# Nanobody substitutions against VapC43

The target is the putative bacterial ribonuclease VapC43.

Target sequence: MSFGIDVNILLYASDRSSPWHEKASAFLQRCAAGSEVFCIAWVTAQSYLRMATHGSIFAQPLSADEAAGNVEALLALPHCRALWEDEGFWEVYR

Starting nanobody, numbered sequentially along the chain: QVQLQESGGGLVQPGGSLRLSCAASGSITSYLYLGWYRQPPGKQREWVATINRRGSTNYADSVKGRFAISRDNAKNTVYLQMNDLKPEDTAVYYCNADGFLEDSWGQGTQVTVSS

All structures and binding outcomes here come from computation, not from laboratory measurement.

## 1. p.Tyr33Asn

Tyr33, in the nanobody's CDR1, rests against target Arg16, Gln60 and Leu62 and hydrogen-bonds to the Gln60 backbone. The mutant ranks far worse than its parent, the starting design, and cannot be placed reliably. Asparagine is probably too small to cover the same surface.

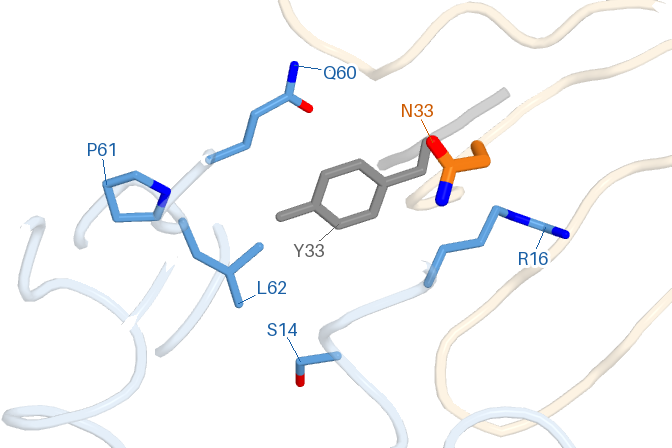
p.Tyr33Asn near target Arg16, Gln60 and Leu62, with the old side chain gray, the new one orange and target residues blue. The close-ups each come from a single predicted structure, whose polar contacts are dashed; the text counts only contacts that most of the models share.

## 2. p.Tyr33Trp+p.Thr50Ser+p.Asp103Ser

Alongside Tyr33, CDR2's Thr50 touches target Arg16 and Gln60, bonding to the latter through its backbone. CDR3's Asp103 hydrogen-bonds to target Gln29.

This combination ranks better and becomes the parent. Trp33 covers target Ser14, Arg16 and Leu62, Ser50 adds a hydrogen bond to Gln60, and Ser103 still bonds to Gln29. Framework Trp105 also meets target Glu22. The broader ring and added bond may both help, but this mutant cannot separate them.

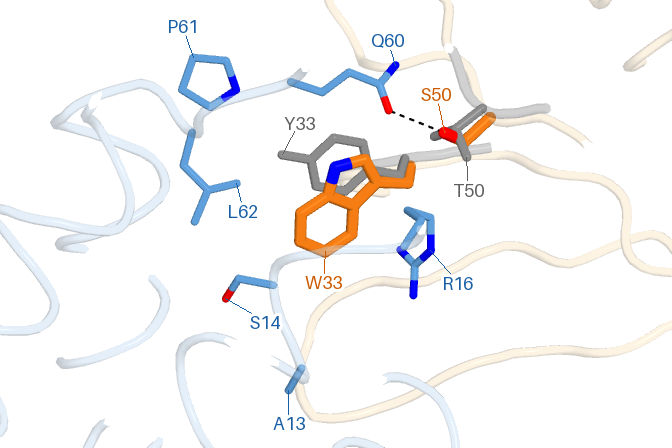
p.Tyr33Trp and p.Thr50Ser beside target Ser14, Arg16, Gln60 and Leu62.

## 3. p.Asn52Pro+p.Phe100Leu+p.Ser103Thr

CDR2's Asn52 grazes target Gln60 and Pro61. In CDR3, Phe100 nestles among target Leu28, Tyr48, Asn70 and Leu74, and Ser103 bonds to Gln29.

The result ranks far worse, with no dependable binding arrangement. Proline could distort CDR2, or leucine could underfill the phenylalanine's site, but no single substitution can be blamed.

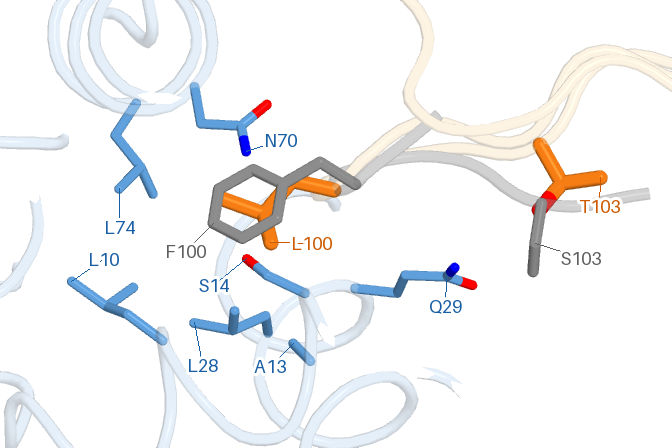
p.Phe100Leu and p.Ser103Thr with target Leu28, Gln29, Asn70 and Leu74.

## 4. p.Ser50Gly+p.Arg54Val+p.Asp98Ile

Ser50 bonds to target Gln60. CDR2's Arg54 forms a salt bridge with target Glu66 and bonds to the Pro61 backbone, while CDR3's Asp98 pairs with target Arg16 and bonds to His21.

Replacing them ranks far worse and leaves the placement uncertain. None of the new residues offers a charge or side-chain hydrogen bond, so the combined loss of polar pairing is a likely cause.

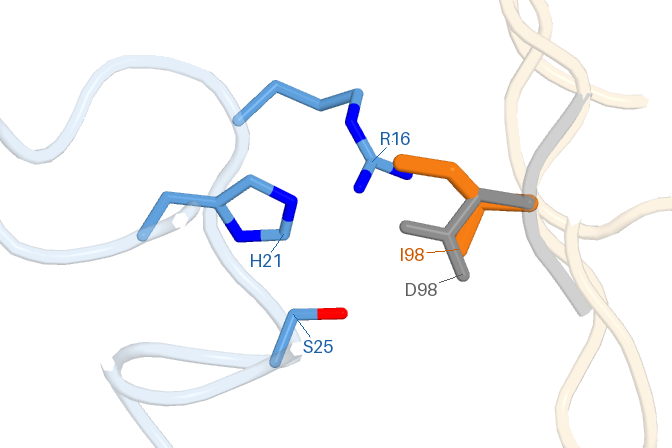
p.Asp98Ile, laid onto the parent's pose, near target Arg16, His21 and Ser25.

## 5. p.Leu101Ser

CDR3's Leu101 lies against target Ala32, Ala73 and Leu74, a nonpolar patch on the helices. With serine here, the design ranks far worse and yields no trustworthy complex. A short polar side chain probably leaves this patch uncovered.

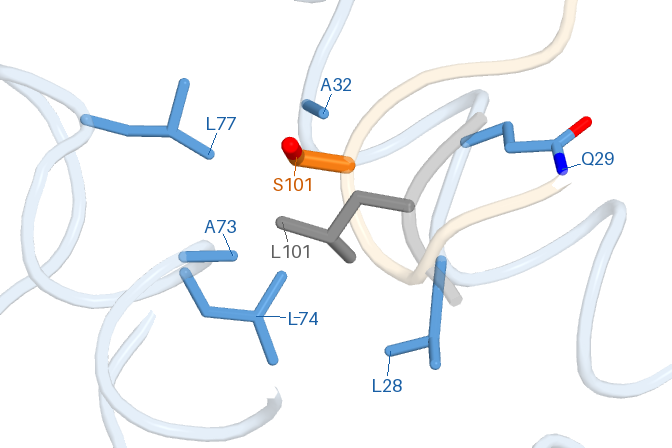
p.Leu101Ser facing target Ala32, Ala73 and Leu74.

## 6. p.Ser50Val

Ser50 touches target Arg16 and hydrogen-bonds to Gln60. The valine mutant ranks far worse.

Val50 keeps the Arg16 contact but loses the Gln60 bonds, and framework Trp47 leaves target Arg16 and Ser17. New bonds, such as nanobody Tyr37 to target Arg16, do not compensate. Since the similarly shaped threonine is tolerated in the starting design, the missing hydroxyl is the likelier problem.

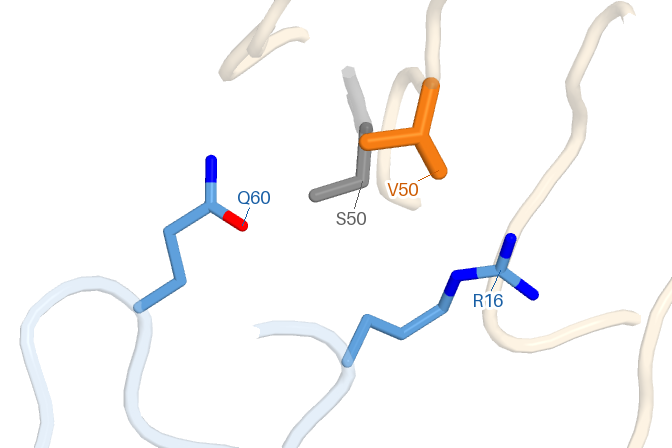
p.Ser50Val with target Arg16 and Gln60.

## 7. p.Ser103Gln

Ser103 hydrogen-bonds to target Gln29. Glutamine ranks about level with the parent and is not carried forward. It bonds to target Ser25 instead, while nanobody Trp105 loses target Glu22. This position seems able to trade one polar partner for another.

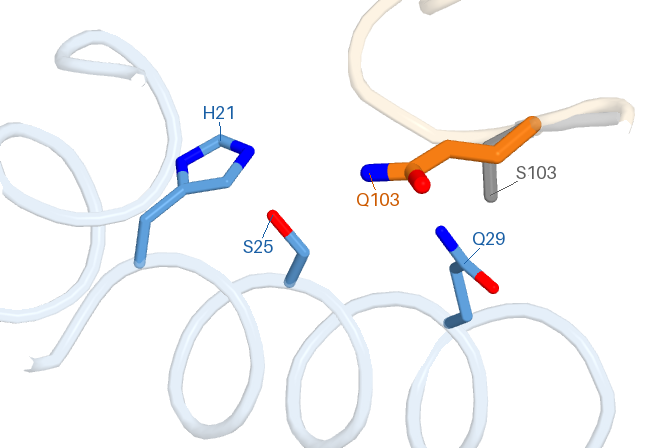
p.Ser103Gln near target Ser25 and Gln29.

## 8. p.Ser50Arg

Ser50 sits between target Arg16 and Gln60, bonding to the glutamine. Arginine ranks far worse, and no reliable placement emerges. It probably crowds a site suited to a small hydroxyl side chain, and it brings positive charge close to Arg16.

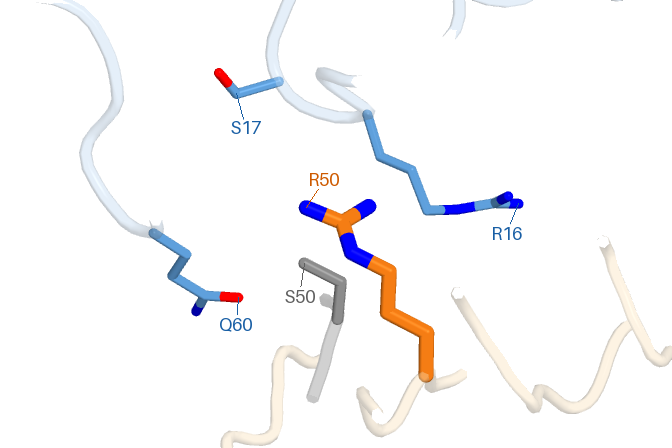
p.Ser50Arg beside target Arg16, Ser17 and Gln60.

## 9. p.Asn52Leu

Asn52 makes only glancing contact with target Gln60 and Pro61. Leucine ranks better, giving a new parent.

Leu52 settles against target Gln60 and Leu62, plausibly adding nonpolar burial where asparagine contributes little. In CDR3, Leu101 reaches target Leu28 and the Phe100 backbone bonds to Gln29. The gain comes despite nanobody Arg53 losing its salt bridge to target Glu66, and Ser50 losing its Arg16 contact and backbone bond to Gln60.

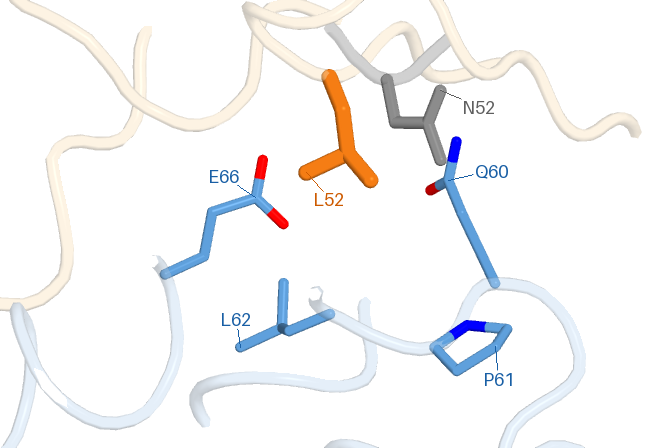
p.Asn52Leu with target Gln60, Pro61 and Leu62.

## 10. p.Ser56Gly

CDR2's Ser56 bonds to target Gln60 through its backbone. The substitution ranks far worse.

Gly56 keeps that bond, so the local contacts do not explain the drop. Farther away, nanobody Phe100 and Ser103 lose backbone bonds to target Gln29, although other contacts form. Glycine may loosen the loop and shift the nanobody's seating.

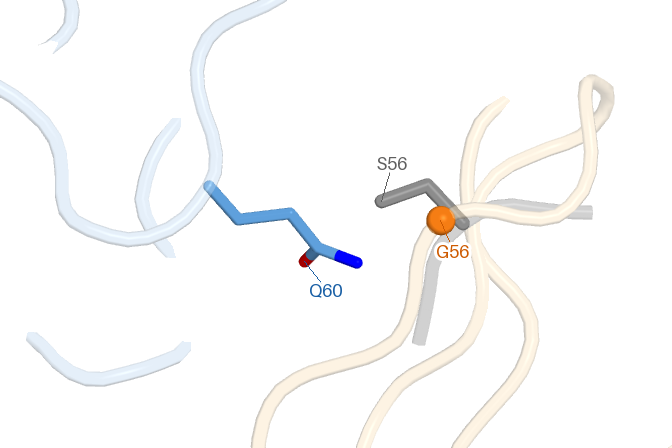
p.Ser56Gly next to target Gln60.

## 11. p.Arg54Lys+p.Asp98Ser+p.Glu102Leu

Arg54 engages target Glu66 and the Pro61 backbone, Asp98 pairs with target Arg16, and CDR3's Glu102 brushes target Gln29.

Together the substitutions rank far worse, without a credible docked position. Lysine keeps the charge but lacks arginine's hydrogen-bonding geometry, and serine cannot form the salt bridge. Either could matter, as could Leu102.

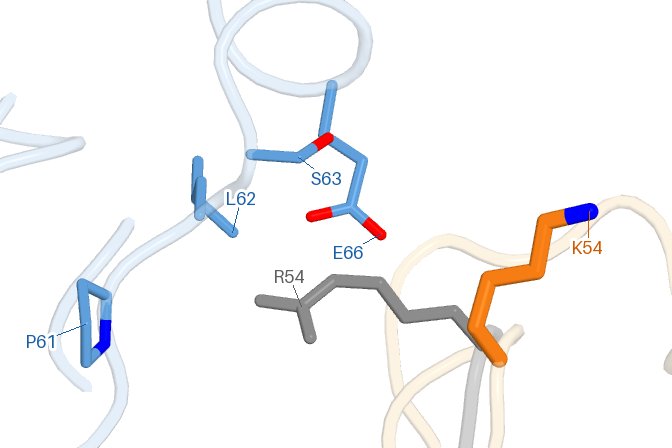
p.Arg54Lys, laid onto the parent's pose, near target Pro61, Ser63 and Glu66.

## 12. p.Asn58Ala

Asn58, in CDR2, leans against target Gln60. The alanine mutant ranks better and takes over as parent.

Ala58 retains that contact, and Ser50 regains its backbone bond to Gln60. Nanobody Arg54 now touches target Ser63, and framework Tyr37 touches target His21. The smaller side chain may let CDR2 fit more snugly around Gln60.

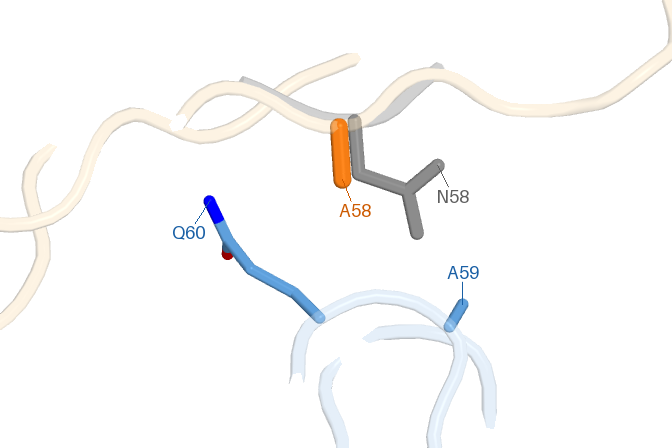
p.Asn58Ala beside target Ala59 and Gln60.

## 13. p.Leu32Ile+p.Phe100Asn+p.Glu102Asn

CDR1's Leu32 contacts target Glu66. Phe100 lies against target Leu28, Asn70 and Leu74 and bonds to Gln29 through its backbone, while Glu102 skims Gln29.

This mutant ranks far worse, and its placement is unresolved. Putting polar asparagine against the target's leucines is a plausible cause, though the other substitutions may contribute.

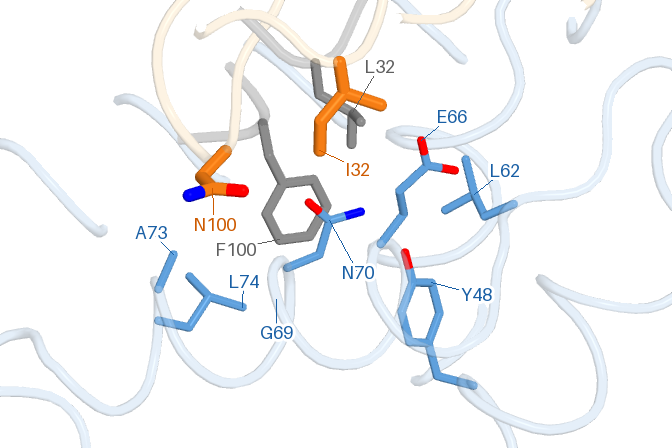
p.Phe100Asn and p.Leu32Ile with target Glu66, Asn70 and Leu74.

## 14. p.Ile51Phe

CDR2's Ile51 has only slight contact with target Gln60. Phenylalanine ranks far worse and gives no convincing complex, which so minor a contact cannot explain. This position usually points into a nanobody's core, so a bulky ring may displace the loop.

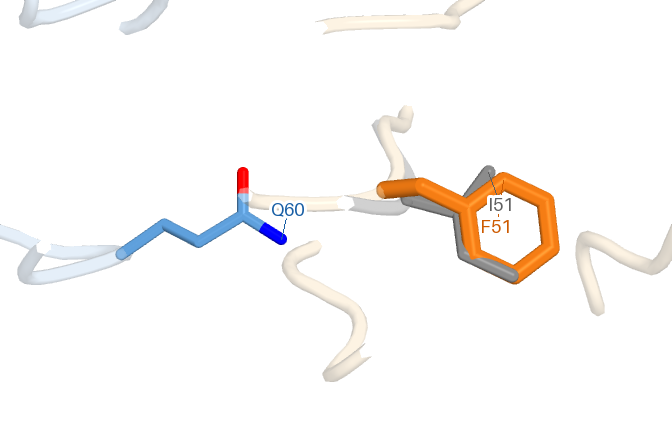
p.Ile51Phe, laid onto the parent's pose, near target Gln60.

## 15. p.Trp33Tyr

Trp33 spans target Ser14, Arg16 and Leu62. Restoring the original tyrosine ranks far worse than the parent.

Tyr33 still touches Arg16 and Leu62 and bonds to the Ser14 backbone. However, nanobody Tyr37 loses its Arg16 bond and His21 contact, and Phe100 loses its Gln29 bond. This isolates a benefit of tryptophan in the present background, probably because its larger ring seats the surrounding interface better.

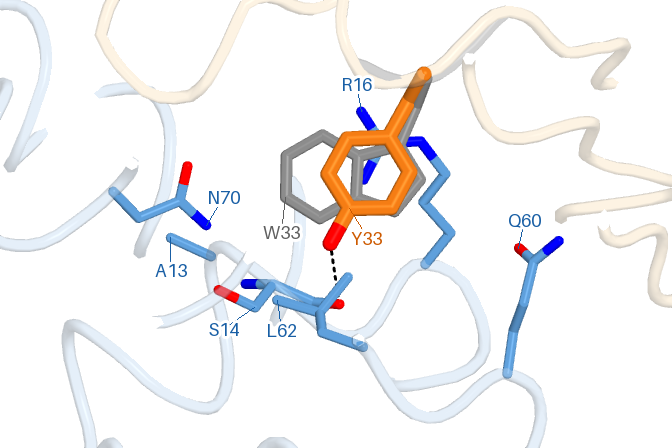
p.Trp33Tyr with target Ser14, Arg16 and Leu62.

## 16. p.Leu32Gly+p.Ser50Gly+p.Asp98Glu

Leu32 touches target Glu66, Ser50 bonds to target Gln60, and Asp98 lies against target Arg16 in a salt bridge. The combination ranks far worse.

Neither glycine holds a lasting target contact, and nanobody Trp33 loses target Ser14 and Leu62. Glu98 keeps the salt bridge and adds bonds to target His21 and Ser25. Lost support around Trp33 may outweigh these gains, but the individual effects are unresolved.

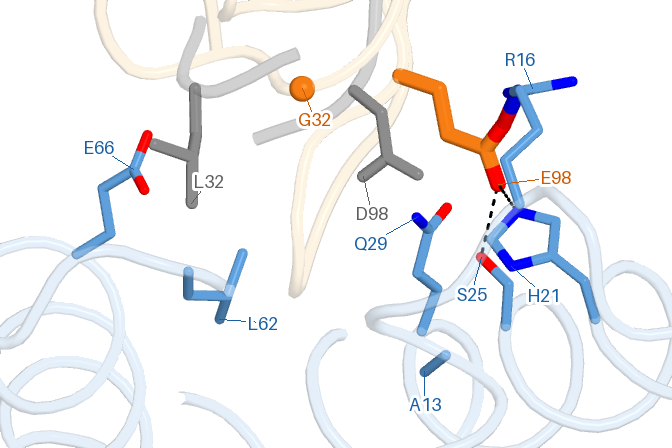
p.Asp98Glu and p.Leu32Gly with target Arg16, His21, Ser25 and Glu66.

## The best design

Mutant 12 is the best overall, carrying p.Tyr33Trp+p.Thr50Ser+p.Asn52Leu+p.Asn58Ala+p.Asp103Ser. It ranks far better than the starting design, and its interface is predicted with confidence.

Final sequence: QVQLQESGGGLVQPGGSLRLSCAASGSITSYLWLGWYRQPPGKQREWVASILRRGSTAYADSVKGRFAISRDNAKNTVYLQMNDLKPEDTAVYYCNADGFLESSWGQGTQVTVSS

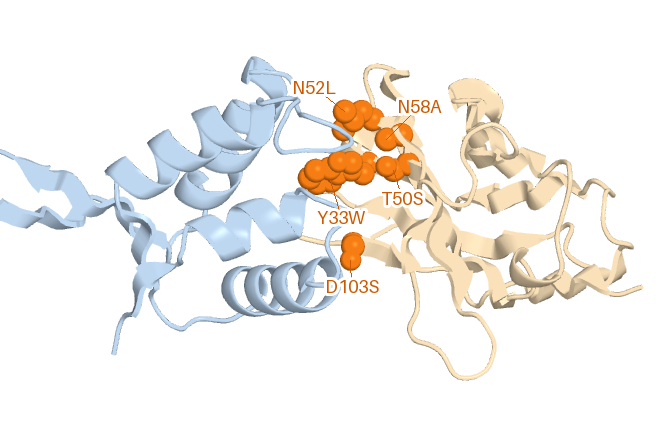
The final complex, with the target pale blue, the nanobody pale orange and side chains that differ from the start as orange spheres.

## What the predictions favor

Around target Arg16, Gln60 and Leu62, the predictions favor a large aromatic at nanobody position 33, preferably tryptophan, and leucine at 52. They also favor a small hydroxyl side chain at 50 and alanine at 58, with Ile51 and Ser56 retained.

The target's helical patch of Leu28, Ala32, Ala73, Leu74 and Leu77 suits the nanobody's hydrophobic Phe100 and Leu101. The modelled salt bridges join nanobody Asp98 to target Arg16, Arg54 to Glu66, and Arg45 to Glu22. Support for Phe100, Asp98 and Arg54 comes only from contacts and combined substitutions, and Arg45 is untested. Position 103 accepts either serine or glutamine.

The predictions disfavor a smaller side chain at 33, valine or arginine at 50, phenylalanine at 51, glycine at 56, and a short polar residue at 101.